# Mutating a minibinder against a bacterial TIR domain

The target is a TIR domain-containing protein from Alphaproteobacteria.

Target sequence: MGAHVFLSYASADRALADEITRSLGEAGLTVTRPDTIAAPTDGPSLDALKTALTNADVMIAIVPPTGTPGSNNVSFEVGAADALDKPVVAVTNDVSDAIDFGRFQPVSAKDLPDLVRHVRALLKGQ

Starting binder: SSIEEDIKKYQKNYDKYLKKYEELIKKLEEEGEISEDEESDLRMFENAIKMYKELIEERKAQL

Predicted structure:
């Protein structure tokens, strides 16, 4: 029975999301993504999102630059996960940008094995 | 109380997304169109408004 991860990302970060999905899958983790639970043009319904987050053990959010397309969507999904008491791991290409996510553990996008270790450690402490 | 703190947090988020929703609706009314990204935002703002309203109602029932 493997752990479940919800991966929140803006479309511009699709390539990184694919890499993270692959790395987590190789580690035996199940990954659900917005495009897994919704048609690409519509985004997920609220019910689908709440179901996916309820089933998730952790959210990974790829932090987009503020004000870019999709940043509102990632912010909302993080807020939803927080409201459901789900742990959130913030992934960023620039660690200094993660300072606004202070209560979430920032992890560099440049070291995916480290990300997997952080996720596993977080799940183990549960 | 933590129930009241949650309500305050959810109300702040509800107000934020409602304002964003109203701003996009106003843009659509004035300009006659919005981008695909803005249409996606509009749907997301509706979801956020609904979610935070439900959370507020649930926590208020616990008072």
């Amino acid at each position: 029975m493997g752990a479940h991860v919800f991966l929140s990302y803006a479309s511009a970060d699709r390539a990184l999301a694919d890499e993270i999905t692959r790395s987590l899958g190789e580690a035996g983790l199940t990954v659900t993504r917005p495009d897994t639970i919704a048609a690409p043009t519509d985004g997920p319904s609220l019910d689908a999102l709440k179901t996916a987050l309820t089933n998730a053990d952790v959210m990974i959010a790829i932090v987009p630059p503020t004000g870019t397309p999709g940043s509102n969507n990632v912010s909302f999904e993080v807020g939803a996960a927080d409201a459901l008491d789900k742990p959130v791991v913030a992934v960023t290409n620039d660690v200094s940008d993660a300072i606004d996510f202070g209560r979430f553990q920032p992890v560099s996008a440049k070291d995916l094995p480290d990300l997997v270790r952080h996720v596993r450690a977080l799940l183990k402490g549960q | 109380s933590s129930i009241e703190e949650d309500i305050k947090k959810y109300q702040k988020n509800y107000d934020k997304y409602l304002k964003k929703y109203e701003e996009l609706i106003k843009k659509l009314e004035e300009e006659g169109e919005i981008s695909e990204d803005e249409e996606s935002d509009l749907r997301m703002f509706e979801n956020a408004i609904k979610m935070y309203k439900e959370l507020i109602e649930e926590r208020k029932a616990q008072l």

Every structure and change in binding described here is a computer prediction, not a laboratory measurement.

## The target's N72 and D85

The first mutant is D41Y, in the binder's second helix, and predicted affinity decreases sharply. D41 hydrogen-bonds to the target's N72, a natural pairing of a short carboxylate with an amide. With a bulky tyrosine in its place, the model cannot settle on how the two proteins meet. The starting design remains the parent, the best design so far and the basis for the next mutant.

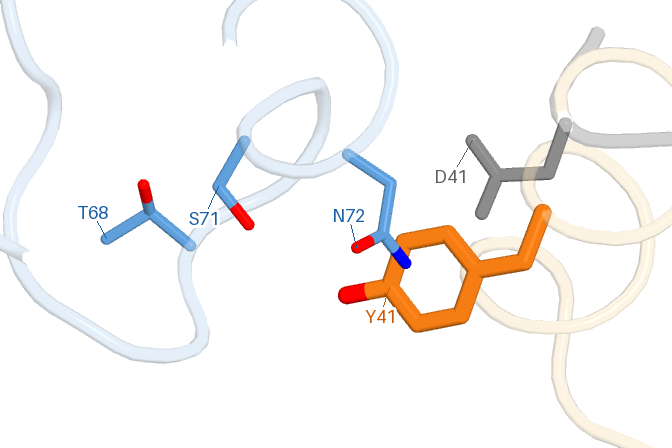
D41Y beside the target's T68, S71 and N72, with the old side chain in gray, the new one in orange and target residues in blue. These views use one predicted model apiece and draw its polar contacts as dashes; the text follows the consensus of the predictions, so the two can differ.

D6K, in the first helix, is predicted to boost binding. D6 has no consistent contact with the target, while the lysine just grazes the target's D85. Replacing a negative charge with a positive one near that aspartate may help even without a salt bridge. This mutant becomes the parent.

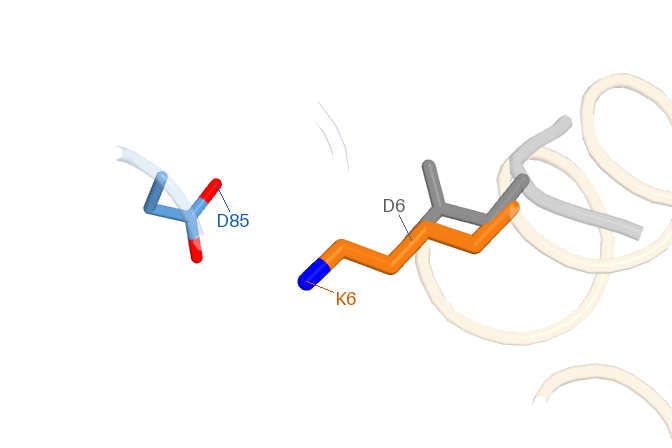
D6K and the target's D85.

## Around the target's F76 and L46

With Y17Q, also in the first helix, the binder is less likely to bind, by the model. Y17 rests against the target's F76, whereas glutamine finds no lasting partner. An exposed phenylalanine is probably better covered by another ring than by a flexible, polar side chain. Y17 stays.

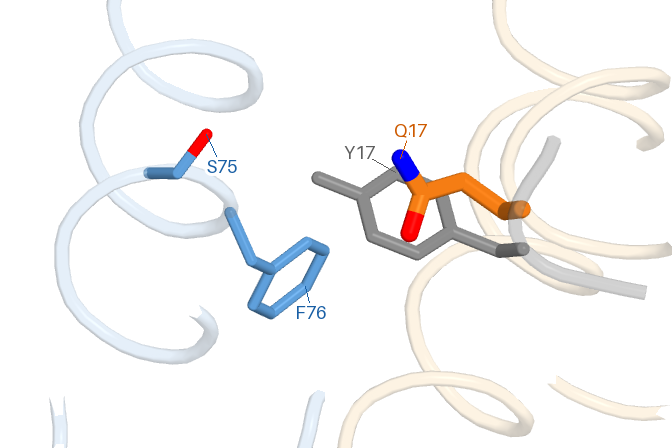
Y17Q with the target's S75 and F76.

N47Y, in the second helix, comes out behind in the prediction. The parent's asparagine lies against the target's F76, but the tyrosine gives up that contact and only brushes the target's P44 and L46. The salt bridge from binder E54 to target K50 also disappears. The ring may be too large to settle here, and it is not kept.

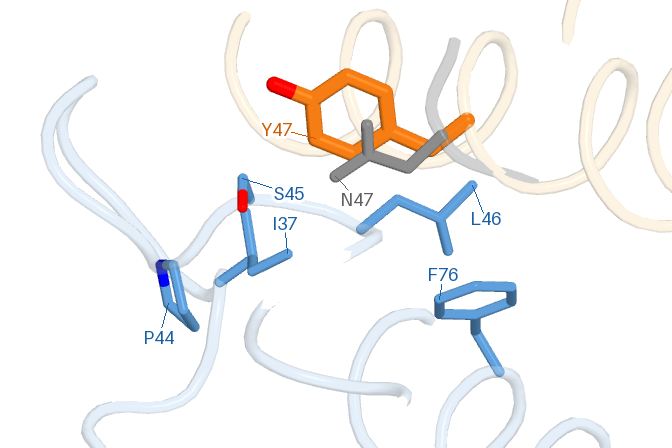
N47Y among the target's I37, P44, S45, L46 and F76.

The next mutant combines N13E/D37Y/N47D, and predicted affinity increases. Position 13, in the first helix, has no regular target contact before or after. In the second helix, Y37 sits against the target's P69 as the aspartate did, now offering a ring to the proline. D47 keeps asparagine's compact shape but leans on the target's L46 instead of F76.

Elsewhere, binder Y17 gains a hydrogen bond to the backbone of target F76, and binder D41 stops packing against target N72 while keeping its hydrogen bond. No single mutation can be credited, and all three pass into the new parent.

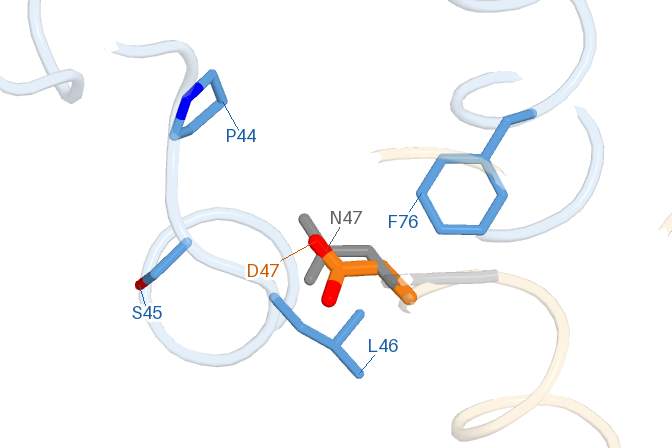
N47D with the target's P44, S45, L46 and F76.

M51A is predicted to diminish binding greatly. From the second helix, M51 reaches across a hydrophobic patch formed by the target's L46, F76 and A80, while alanine reaches only L46. Binder D47 also loses its contact with L46, and the salt bridge from binder E54 to target K50 breaks.

Some contacts appear: binder Y10 hydrogen-bonds to the backbone of target A83, and binder D41 packs against target N72 again. They apparently cannot make up for leaving the patch poorly covered, so the methionine stays.

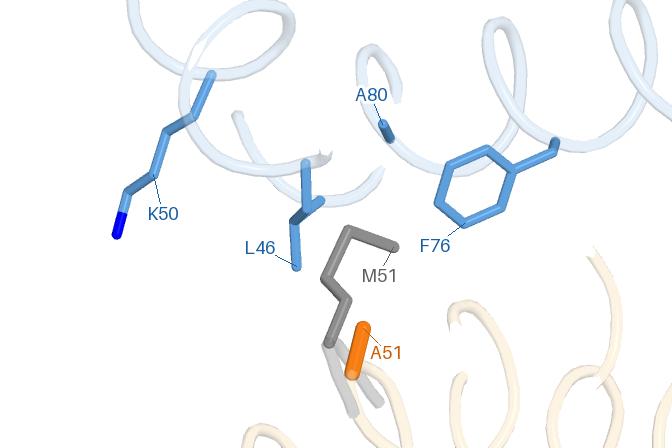
M51A facing the target's L46, K50, F76 and A80.

## From the target's D42 to P69 and N73

R43S, in the second helix, leaves predicted affinity about the same. The arginine only skims the target's D42, and serine makes no persistent contact, although binder D41 regains its packing against target N72. Such a glancing encounter between opposite charges seems to contribute little. The parent is unchanged.

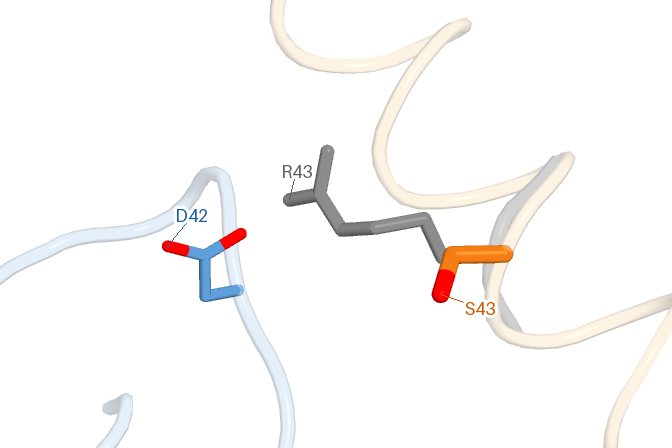
R43S and the target's D42.

Y17R/Y37Q/D41G comes out far behind in the prediction. In the parent, Y17 covers the target's F76 and hydrogen-bonds to its backbone, Y37 lies on the target's P69, and D41 hydrogen-bonds to the target's N72. The mutant trades both rings for flexible polar side chains and puts glycine, which tends to destabilize helices, in place of the aspartate.

The model finds no reliable arrangement for the complex, so the new contacts cannot be read. The earlier losses at positions 17 and 41 make both plausible contributors, but their shares are unknown. None of these mutations is kept.

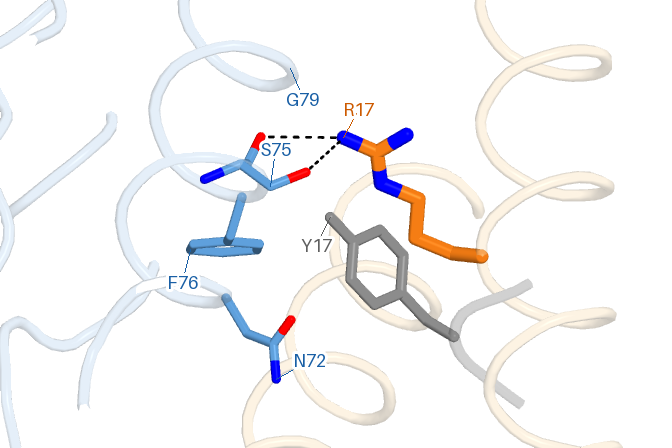
Y17R with the target's N72, S75, F76 and G79.

Predicted affinity decreases with F45I, in the second helix. F45 packs against the target's N72, and isoleucine no longer holds that contact. Both side chains are hydrophobic, which suggests that shape matters here: a flat ring can reach and lie along an asparagine where a shorter, branched side chain cannot. F45 is retained.

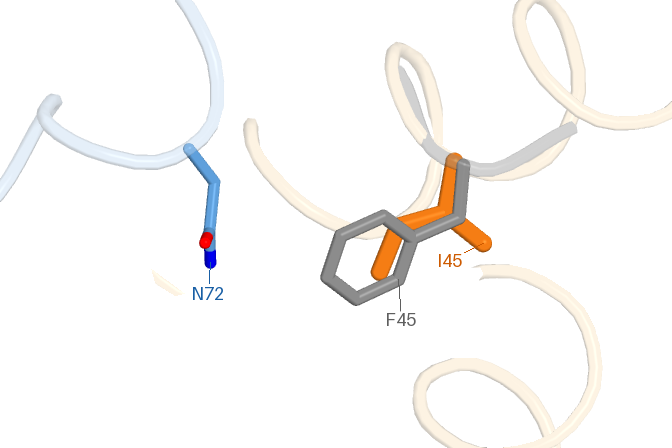
F45I beside the target's N72.

Next door, M44T makes the binder more likely to bind, by the model. The methionine lies against the target's N72 and F76. Threonine keeps the F76 contact and moves from N72 to N73, both packing against it and forming a hydrogen bond. Binder D41 also resumes packing against target N72.

Threonine seems suited to this boundary between polar and hydrophobic surface, with a hydroxyl for the asparagine and a methyl group for nonpolar contact. This mutant is the new parent.

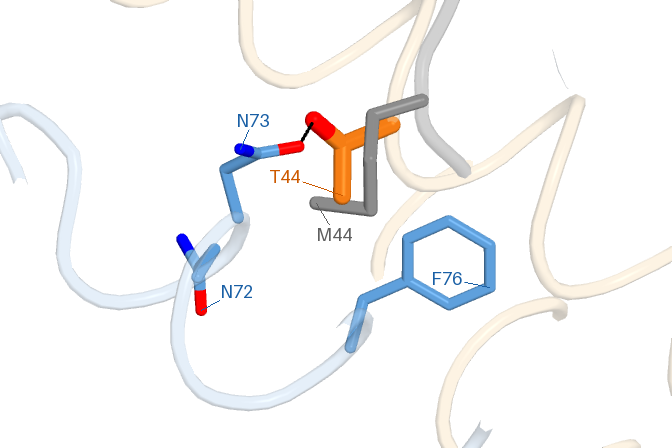
M44T with the target's N72, N73 and F76.

## The first helix and the target's N72 and F76

E23A makes no real difference to predicted binding. This first-helix position has no stable contact with the target as either glutamate or alanine, so removing the charge leaves the interface much as it was. The parent keeps E23.

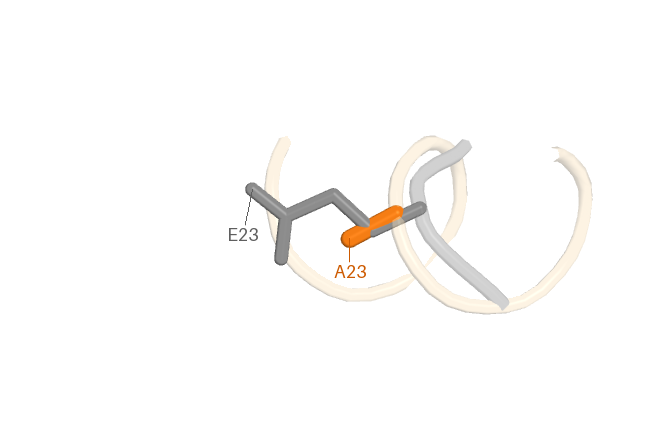
E23A, with no target residue close enough to be drawn.

D41Y returns, now alongside T44, and predicted affinity again decreases steeply. In this parent, D41 both hydrogen-bonds to the target's N72 and packs against it. The tyrosine does find a place this time, touching the target's G70, N72 and N73 and hydrogen-bonding to the backbone of G70, but the bond to N72 is gone.

Touching more of the target is not necessarily an advantage. Both D41Y mutants suggest that this site prefers a small side chain able to hydrogen-bond with N72, and D41 stays.

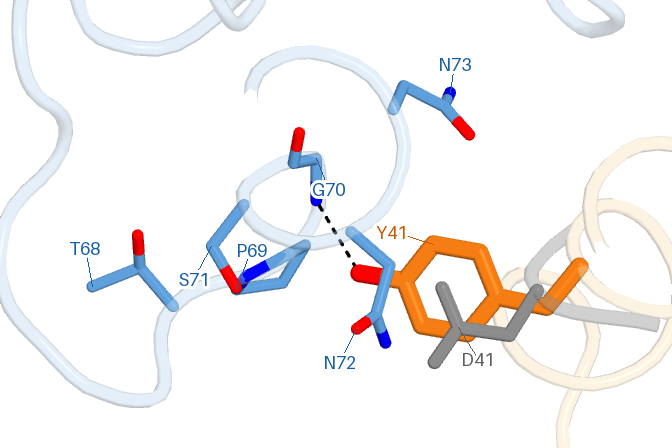
D41Y beside the target's T68, P69, G70, S71, N72 and N73.

Y17Q, made on the current parent, is again predicted to diminish binding. As before, tyrosine's contact with the target's F76 is lost and glutamine supplies no replacement. Binder T44 picks up a contact with target N72, apparently too little to compensate. The same result in two backgrounds strengthens the case for keeping the ring.

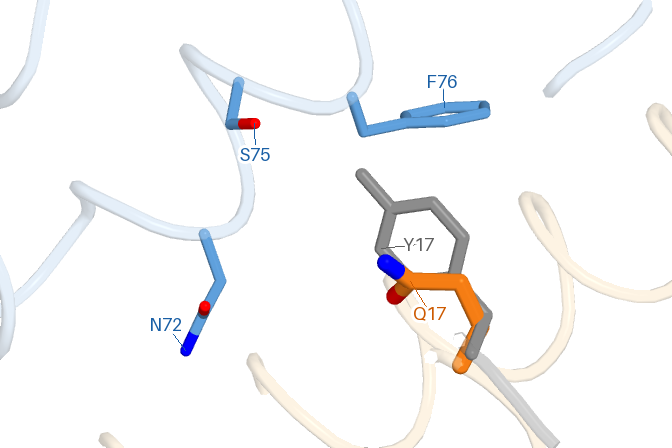
Y17Q with the target's N72, S75 and F76.

## The interface rim and the first helix

With E54L, in the second helix, predicted affinity holds roughly steady. The glutamate's salt bridge to the target's K50 is lost, leucine makes no sustained contact, and binder T44 gains a contact with target N72. Exposed salt bridges often add little, because water already satisfies both charges. This suggests that losing the bridge was not the main problem in N47Y or M51A. The parent keeps E54.

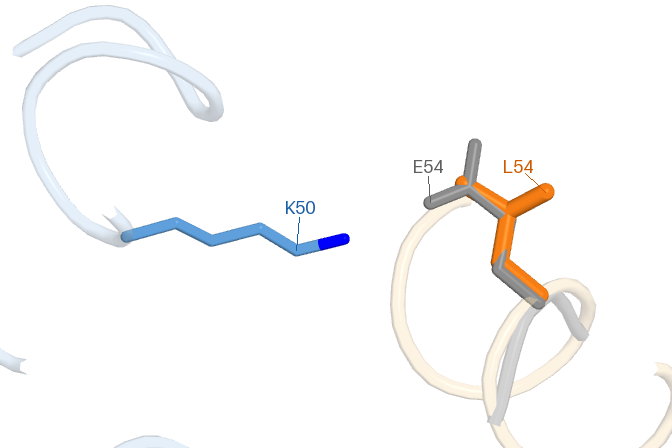
E54L and the target's K50.

Y37F comes out level in the prediction. Phenylalanine sits on the target's P69 just as tyrosine does, so the hydroxyl appears unnecessary for this contact. Y37 remains in the parent.

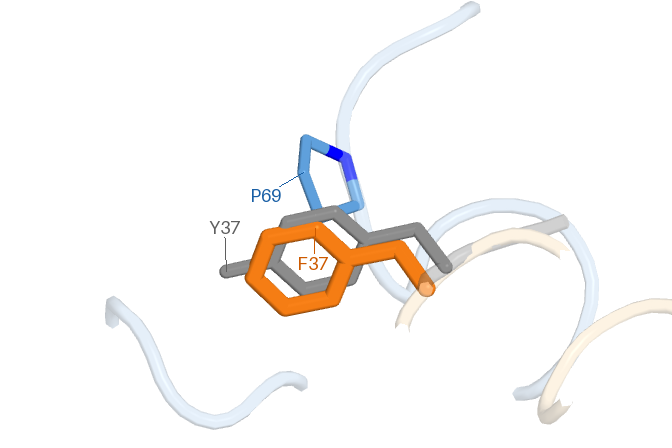
Y37F against the target's P69.

I25K, in the first helix, has little effect on predicted binding. Neither isoleucine nor lysine engages the target, which probably explains why such a large change in chemistry is tolerated. It is not carried forward.

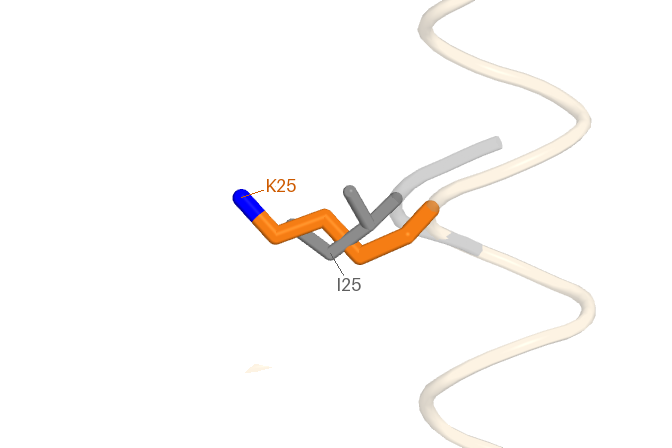
I25K, with no target residue near enough to be shown.

For Y10F/I25K/I49V, predicted affinity is also essentially unchanged. In the first helix, F10 keeps the tyrosine's contact with the target's A83, consistent with the ring doing the packing. Position 25 and the second helix's position 49 have no dependable target contact before or after. The parent stands.

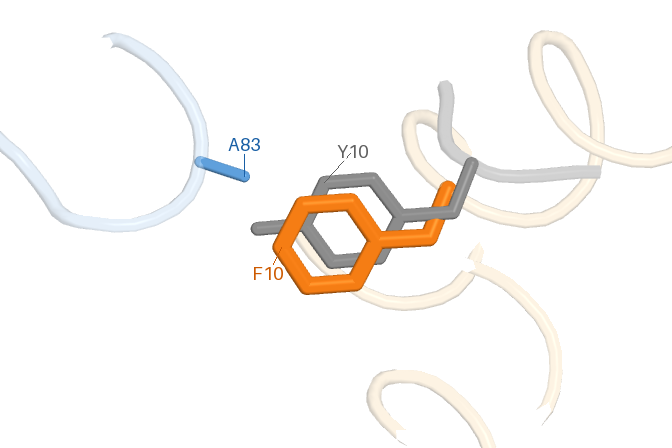
Y10F against the target's A83.

## What this target wants from a binder

The best design carries D6K/N13E/D37Y/M44T/N47D. It comes out far ahead of the starting binder in the prediction, and the model is confident in its interface.

Final binder: SSIEEKIKKYQKEYDKYLKKYEELIKKLEEEGEISEYEESDLRTFEDAIKMYKELIEERKAQL

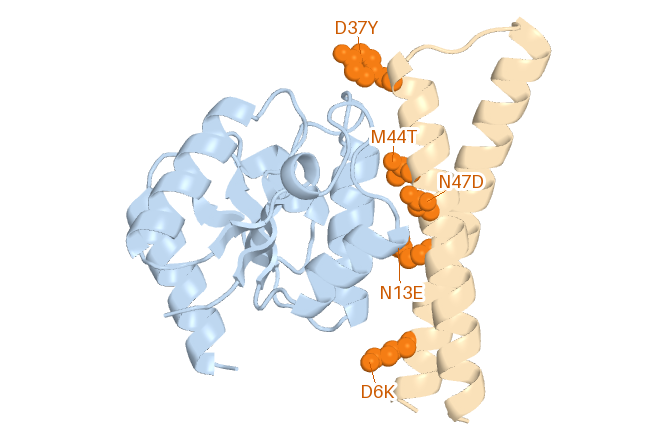
The final complex, with the target in pale blue, the binder in pale orange and side chains that differ from the start as orange spheres.

The predictions favor thorough coverage of the target's hydrophobic patch at L46, F76 and A80. That means a long nonpolar side chain at binder position 51 and an aromatic ring at 17, with A48 also against F76 and a compact residue such as aspartate at 47.

At the target's N72 and N73, they favor small hydrogen-bonding side chains, aspartate at binder position 41 and threonine at 44, backed by a phenylalanine at 45.

Toward the edges, lysine is preferred to aspartate at binder position 6, near the target's D85, and binder K9 pairs with target D82, though that bridge is untested. Either tyrosine or phenylalanine appears to serve at binder positions 10 and 37, against the target's A83 and P69. The binder's R43 and E54 seem replaceable, as do the noncontacting residues tried at 23, 25 and 49.

The changes to avoid, by the model, are shrinking the binder's M51 to alanine, removing the rings at 17 or 45, and putting a bulky tyrosine at 41 or 47.